The target is the S1 motif domain of polyribonucleotide nucleotidyltransferase, an RNA-degrading enzyme, from Thermus thermophilus. The site spans strands and loops where exposed hydrophobic side chains sit among charged ones, many of them arginines.

Target sequence: GEIYEGTVTRITPFGAFISLFPGTEGLLHISQIAPGRVERVEDHLKVGDVIKVKVHRIDERGKIDLIRP

The binder is a 116-residue nanobody that starts as: EVQLVESGGGQVETGGSLRLSCQASGSTSSIEIMAWFRQRPGKEREFVATIDPFTGDTTYGSSVKGRFTISRDNAKSTVYLQMNSLKPEDTAVYYCYAWSETSESWGQGTQVTVSS

The two are predicted to dock like this:
């Protein structure tokens, strides 16, 4: 639940990968990038952007889902 | 490598329903995300829905939430898109998409036409 400043490392059609710490990335799904309609990830984020995110959950494989605060 | 084949497109009246299917073949055990995108006439390709085939978790675009449902059959390596309460603005080519750390694949698309 803590808020992190993470760096966008990869853009995909379904979301963005955000580095929280070295060796630790989470996925911010396209539906979570901004309130309202987001048609394309690259219209809102680019590699290198620093954004605030929260950890929504970590699954049993260790995959981190992120949301915006 | 992963190959994707969509089916189930066609013409349907406003208010109607269609179910699209996307069968994956090849290195399907590595797939981390399956998704549907669409391209409406004169528009860029846009997100419709995702599913994580491991957890079953789903996400939806705001324009389709509550009307469309993405689902999976892991034994058949198949993902479905149930489209209900269809509107003329849902007319588009619908594309299946699969992603892993090492690759991404797009289907060739299936046309959905919703007549008024």
């Amino acid at each position: 639940g803590e808020i992190y400043e993470g760096t966008v490392t990869r853009i995909t059609p379904f979301g963005a990968f955000i580095s929280l710490f070295p060796g630790t990335e989470g996925l911010l799904h396209i539906s979570q990038i901004a309130p309202g309609r987001v048609e394309r990830v690259e219209d809102h984020l680019k590699v290198g952007d620093v954004i605030k995110v929260k950890v929504h959950r970590i699954d049993e494989r260790g995959k981190i889902d992120l949301i915006r605060p | 490598e992963v190959q994707l084949v969509e089916s189930g497109g066609g013409q349907v009246e406003t208010g109607g329903s269609l179910r699209l299917s996307c069968q994956a073949s090849g290195s399907t055990s590595s797939i981390e995300i399956m998704a549907w995108f669409r391209q409406r006439p004169g528009k860029e390709r846009e997100f419709v829905a995702t599913i994580d085939p491991f957890t079953g978790d789903t996400t939806y675009g705001s324009s389709v939430k509550g009307r469309f449902t993405i689902s999976r059959d892991n034994a058949k390596s198949t993902v479905y898109l149930q489209m209900n309460s269809l509107k003329p603005e849902d007319t588009a080519v619908y594309y299946c998409y699969a992603w892993s750390e090492t690759s991404e694949s797009w289907g060739q698309g299936t046309q959905v036409t919703v007549s008024s």

Numbering is sequential along each chain. Every structure and binding outcome here comes from computation, with no experiment behind it.

At the start, binder I33, F37, Y97, W99 and W106 gather around target P13, F14 and F17. The binder's CDR2 faces target H29 and the charged stretch from R57 to D65, while framework E44 and E46 pair with target R40 and R37.

## Variant 1: F54Y and T59S

In CDR2, F54 rests against target E60 and R61, and T59 against target H29. Compared with the starting design, predicted binding is equivalent, so neither replacement is kept. Y54 adds a hydrogen bond to target E60, while the smaller S59 only grazes H29 and S31. A gain and a loss may cancel.

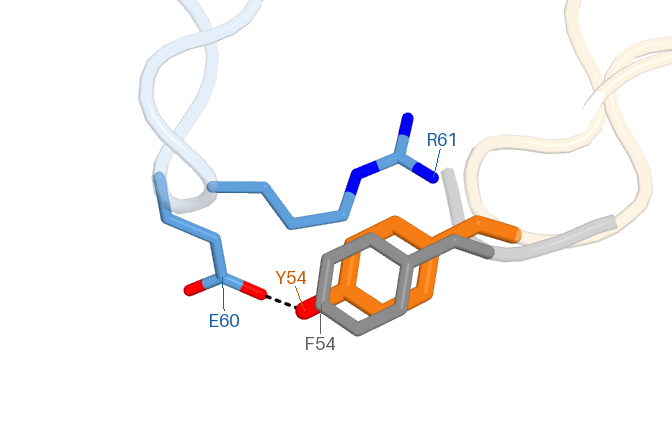
F54Y beside target E60 and R61, with the old side chain gray, the new one orange and target residues blue. Here and below, any dashes link polar atoms that lie close in one sampled model; the description keeps to bonds found in a majority of the models.

## Variant 2: E101K

E101 in CDR3 forms a salt bridge with target R10. With the charge reversed, the interface is expected to be neither stronger nor weaker, and E101 stays. The lysine hardly reaches R10, which suggests that the original bridge contributes little.

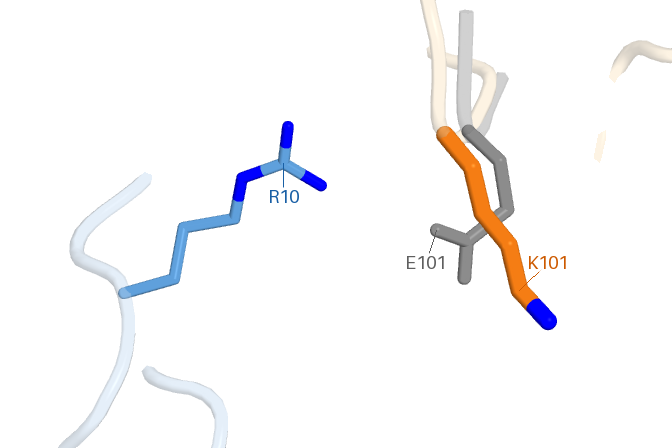
E101K beside target R10.

## Variant 3: F54P and Y97K

F54 lies against target E60 and R61, and Y97 in CDR3 covers target P13 and F14. The predicted result is a large loss, and the variant has no reliable bound structure. A charge on the hydrophobic patch is a plausible cause, though proline could also distort CDR2.

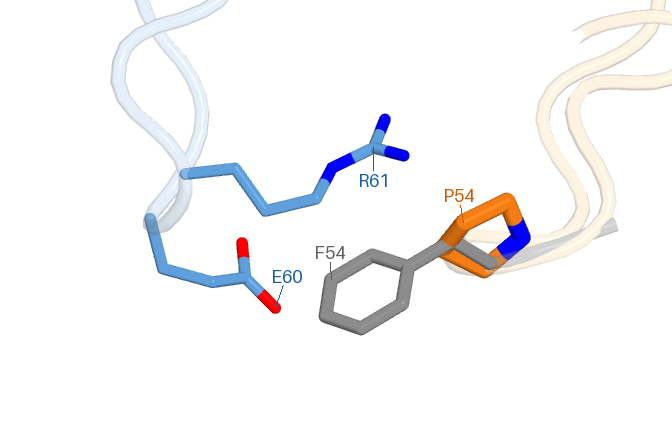
F54P near target E60 and R61, overlaid on the earlier design's pose.

## Variant 4: E32Y and T50F

E32 in CDR1 pairs with target K63, while T50 in CDR2 only brushes target F14 and H29. This pair is predicted to underperform the working design. Its placement is uncertain, so contacts cannot say whether the missing acid or the added bulk is responsible.

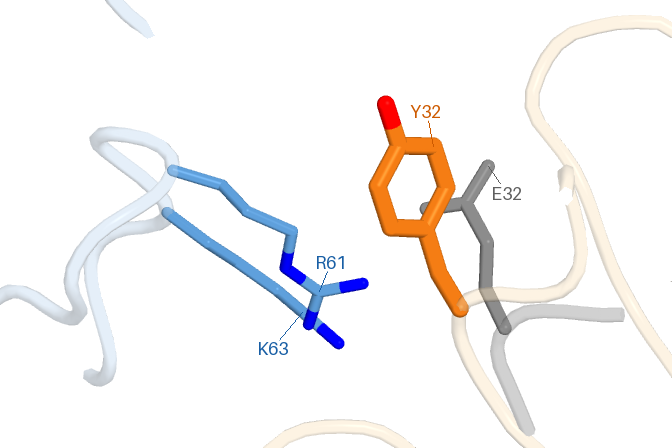
E32Y near target R61 and K63.

## Variant 5: T50N and D57F

T50 makes little contact with target F14 and H29. D57, also in CDR2, forms a salt bridge with target R57 but sits near the like charge of target D65. This variant is predicted to bind better, and it becomes the working design.

N50 hydrogen-bonds to target H29, and F57 lies against target R57. Elsewhere, binder F47 gains contact with H29 and binder E101 loses its bridge to R10. The new hydrogen bond, relief of repulsion, or both could explain the gain.

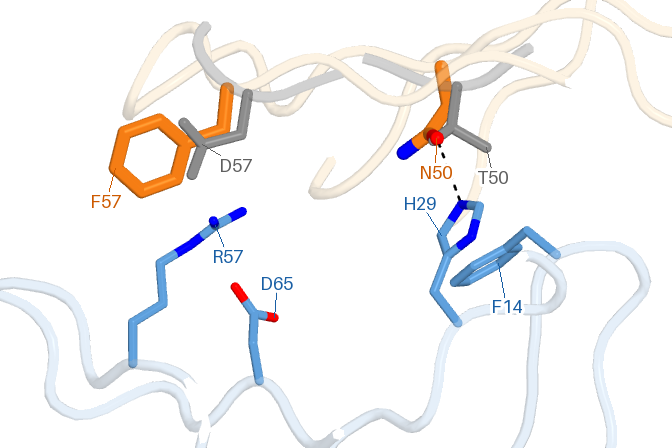
D57F and T50N with target F14, H29, R57 and D65.

## Variant 6: F54G and T59K

F54 still touches target E60 and R61, and T59 touches target H29. Against the working design, modelled binding is stronger, and both replacements carry forward.

G54 scarcely meets target R61, while K59 keeps the H29 contact. Binder D52 gains a salt bridge with target K63, and binder T55 loses its packing against target D59. Glycine may let the loop settle differently, and lysine may suit the nearby acids.

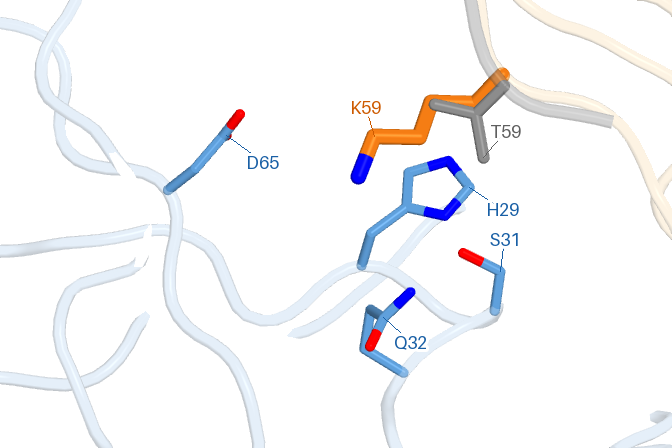
T59K with target H29, S31, Q32 and D65.

## Variant 7: W99F

W99 in CDR3 spreads across target R10, T12, F14 and F17. Under W99F, the computed interface has about the same strength, so tryptophan stays. Phenylalanine reaches the same residues, although binder E32 loses its bridge to target K63. A smaller aromatic ring appears sufficient here.

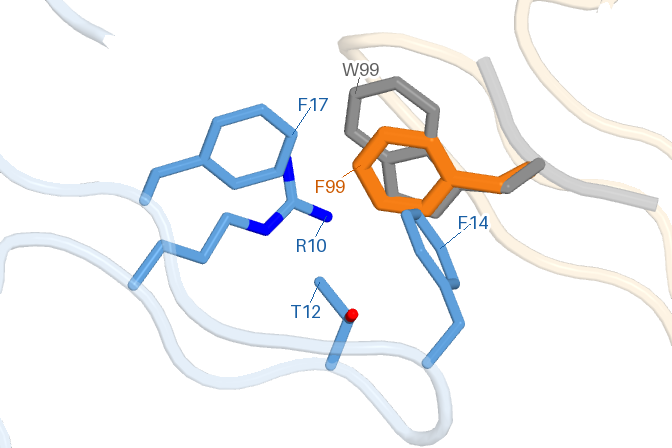
W99F with target R10, T12, F14 and F17.

## Variant 8: K59T

This replacement restores threonine where K59 leans on target H29. The binding prediction is a large loss. T59 also touches H29, so that contact does not explain the difference. The lone replacement does show that lysine matters in this design, perhaps through its reach or its positive charge near target D65.

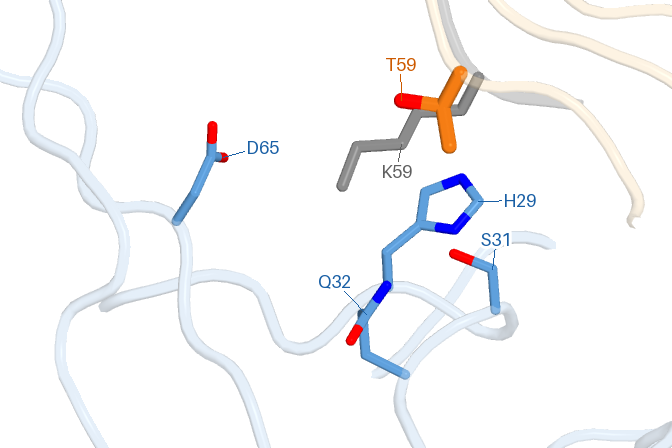
K59T with target H29, S31, Q32 and D65.

## Variant 9: E32Y and Y97L

E32 bridges to target K63, and Y97 sits on target P13 and F14. In the prediction, this pair falls far short of the working design, with no dependable binding arrangement. Leucine is hydrophobic but may be a poor substitute for a flat ring, and losing the salt bridge could also hurt.

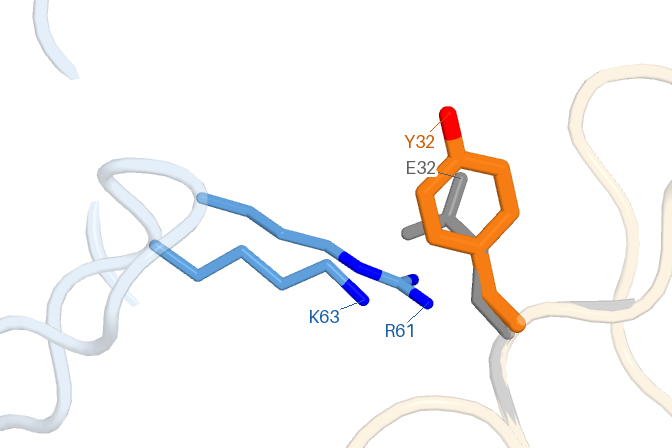
E32Y near target R61 and K63, overlaid on the earlier design's pose.

## Variant 10: E32D and F57N

E32 pairs with target K63, and F57 rests on target R57. The variant is expected to bind about equally well and is not adopted. D32 preserves the salt bridge, while N57 only skims target R57 and D59. A shorter acid seems acceptable at binder position 32, and the ring at 57 looks dispensable in this pairing.

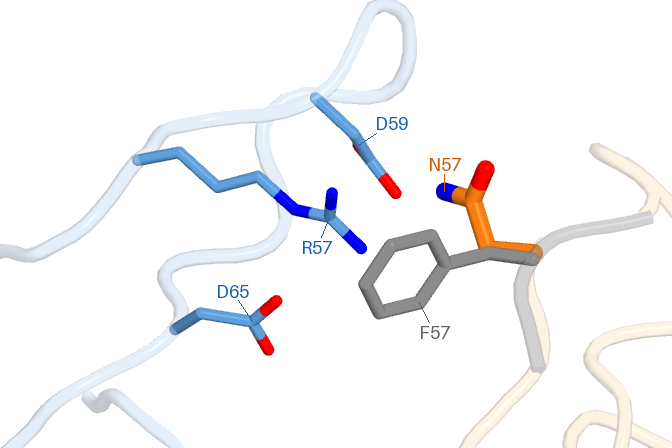
F57N with target R57, D59 and D65.

## Variant 11: D52N and F57S

D52 in CDR2 bridges to target K63 while lying near the acidic target D59, and F57 contacts target R57. Next to the working design, predicted binding is far weaker.

N52 merely brushes target R61, and S57 holds no lasting contact. Binder W99 also loses target T12, and binder R38 approaches the like charge of target R37. Since variant 10 tolerates losing the ring, neutralizing D52 is the likelier cause, though serine may contribute.

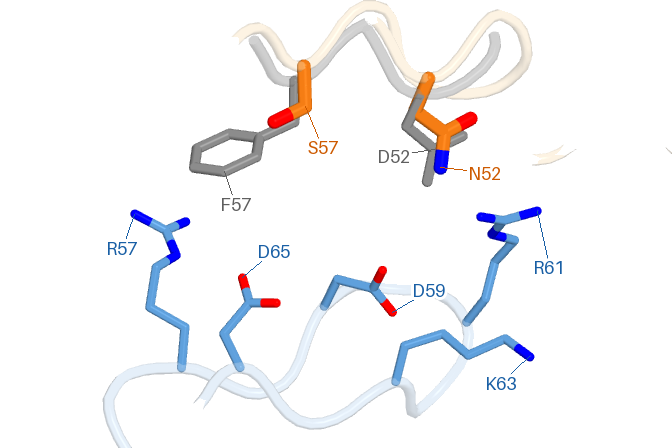
D52N and F57S with target R57, D59, R61, K63 and D65.

## Variant 12: K59E and S100Q

K59 lies along target H29, and S100 in CDR3 lightly touches target R10. With these replacements, the interface is expected to become much weaker. E59 keeps the H29 contact and even adds a hydrogen bond to it, while Q100 finds no stable partner. The result fits a preference for positive charge at binder position 59, although a cost from Q100 remains possible.

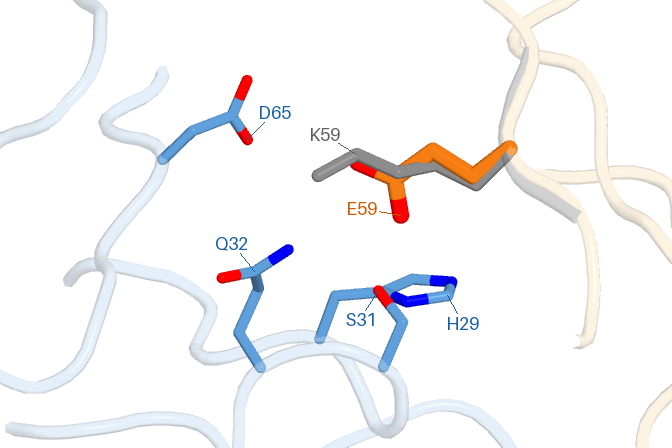
K59E with target H29, S31, Q32 and D65.

## Variant 13: N50S and Y97D

N50 hydrogen-bonds to target H29, and Y97 covers target P13 and F14. The computed verdict is a heavy loss, and no trustworthy complex emerges. Aspartate would probably be costly to bury against those nonpolar residues, and serine may be too short to reach the histidine.

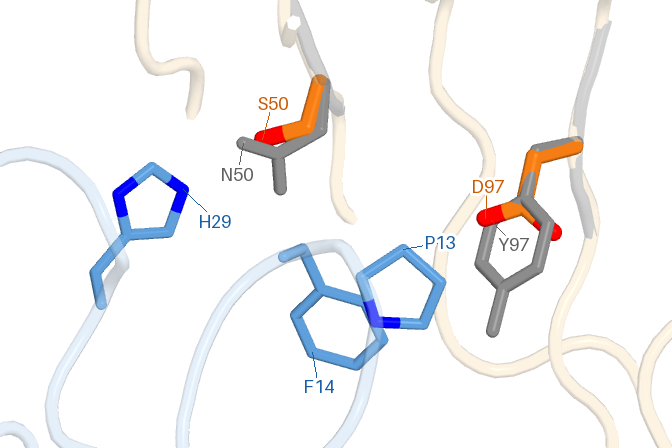
Y97D and N50S with target P13, F14 and H29, overlaid on the earlier design's pose.

## Variant 14: I33P and G54S

I33 in CDR1 presses against target F14, while G54 has only a glancing contact with target R61. The pair is predicted to trail the working design by a wide margin. There is no settled pose to inspect, but both replacements restrict the backbone and could reshape their loops.

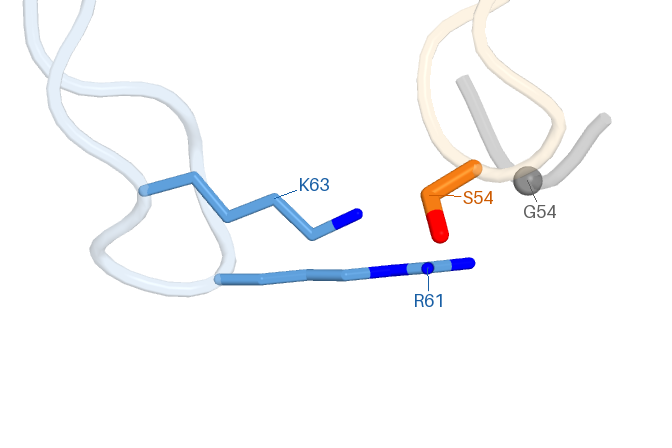
G54S near target R61 and K63, overlaid on the earlier design's pose.

## Variant 15: E32R and W99Y

E32 pairs with target K63, and W99 contacts target R10, T12, F14 and F17. This variant is modelled as binding far worse, without a reliable placement. Arginine facing the target's lysine is a likely problem. Phenylalanine is tolerated at binder position 99, but tyrosine's hydroxyl could carry its own penalty.

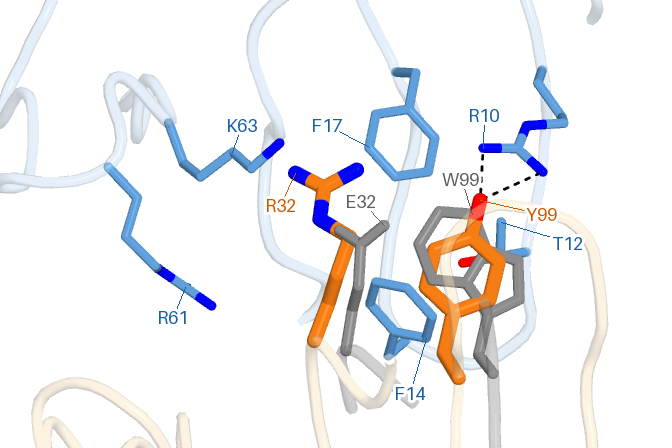
W99Y and E32R with target R10, T12, F14, F17, R61 and K63.

## Variant 16: E32M and Y97I

E32 supplies the acid for target K63, and Y97 the ring over target P13 and F14. Relative to the working design, computed binding is far weaker, and the bound geometry is unresolved. As in variant 9, hydrophobic side chains apparently cannot replace both the acid and the ring, though their separate costs are unknown.

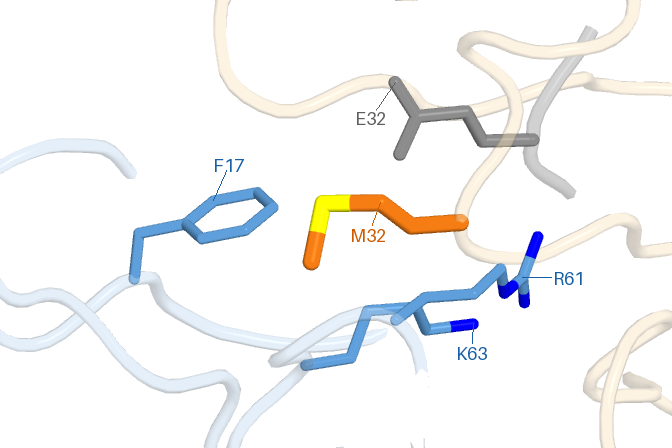
E32M near target F17, R61 and K63.

## Variant 17: K59T and E101Y

K59 touches target H29, and E101 now hydrogen-bonds to target R10 through the backbone. Under this pair, the interface is predicted to weaken sharply. Both contacts survive, so they offer no explanation. K59T alone causes a large drop in variant 8 and is probably enough to do so here.

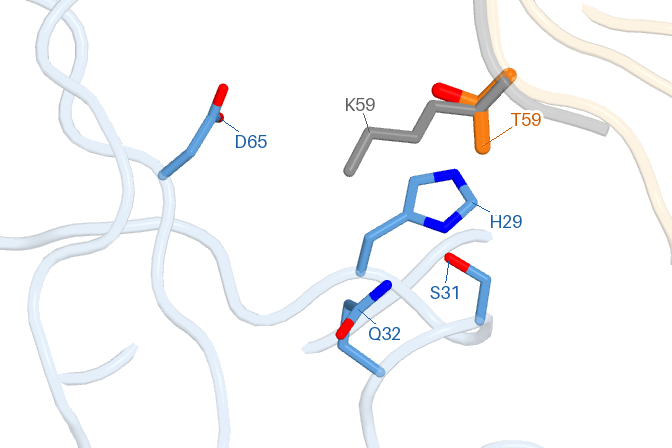
K59T with target H29, S31, Q32 and D65.

## Variant 18: E32D and K59N

E32 bridges to target K63, and K59 rests on target H29. The prediction for binding is a steep loss. D32 pairs with both R61 and K63 on the target, and N59 still meets H29. Elsewhere, binder W99 loses target R10, and binder R38 nears target R37. Because E32D is tolerated in variant 10, the missing lysine is the main suspect.

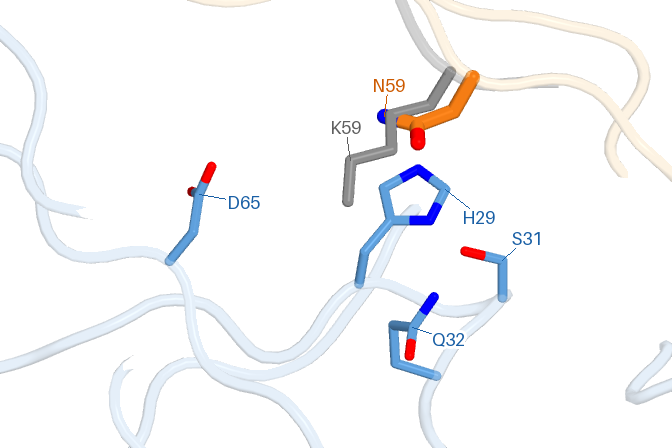
K59N with target H29, S31, Q32 and D65.

## Variant 19: T55N

T55 in CDR2 makes only faint contact with target D59, E60 and R61. The replacement is predicted to outperform the working design, and it is kept. N55 hydrogen-bonds to target D59, probably because its amide reaches farther than threonine's hydroxyl. That appears to outweigh binder K59 coming near the like charge of target R57.

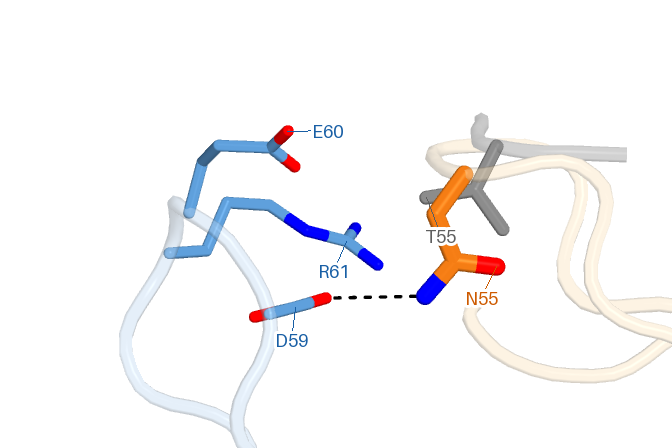
T55N with target D59, E60 and R61.

## The resulting design

Variant 19 is the best overall, carrying T50N, F54G, T55N, D57F and T59K, all in CDR2. It is predicted to bind far better than the start, with moderate confidence in the modelled interface.

Final sequence: EVQLVESGGGQVETGGSLRLSCQASGSTSSIEIMAWFRQRPGKEREFVANIDPGNGFTKYGSSVKGRFTISRDNAKSTVYLQMNSLKPEDTAVYYCYAWSETSESWGQGTQVTVSS

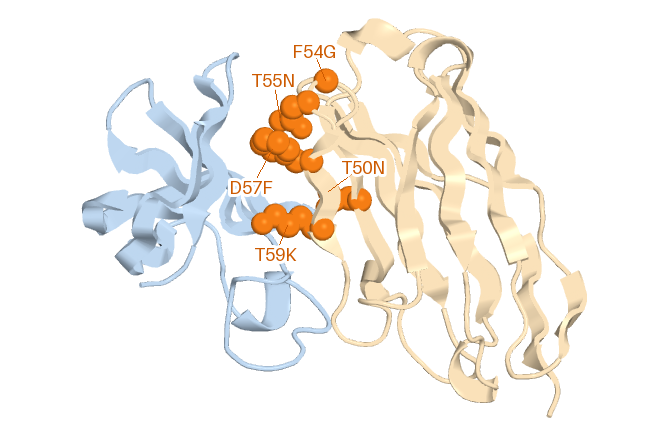
The whole final complex, with the target pale blue, the binder pale orange and side chains that differ from the start as orange spheres.

## What this target wants

The predictions favor a hydrophobic, largely aromatic cover for target P13, F14 and F17, supplied by binder I33, F37, Y97, W99 and W106. Position 99 accepts phenylalanine. Y97 is safest left alone: every variant replacing it fares far worse, although each also carries a second replacement.

They also favor acids facing the target's basic residues. Binder position 32 takes glutamate or aspartate opposite target K63, and binder D52 pairs with target R61 and K63. The framework bridges from E44 and E46 persist but are untested.

In CDR2, the clearest preferences are asparagine at 55, bonding to target D59, and lysine at 59. In the final model that lysine touches target H29 and forms a salt bridge with target D65, which may explain why variants with threonine, asparagine or glutamate fall behind. Binder N50 and F57 help as a pair, though the ring appears replaceable.

The changes to avoid, on these predictions, are removing that lysine, giving up the acids at 32 and 52, and putting charge on the hydrophobic patch. Proline at binder position 33 or 54 also looks risky.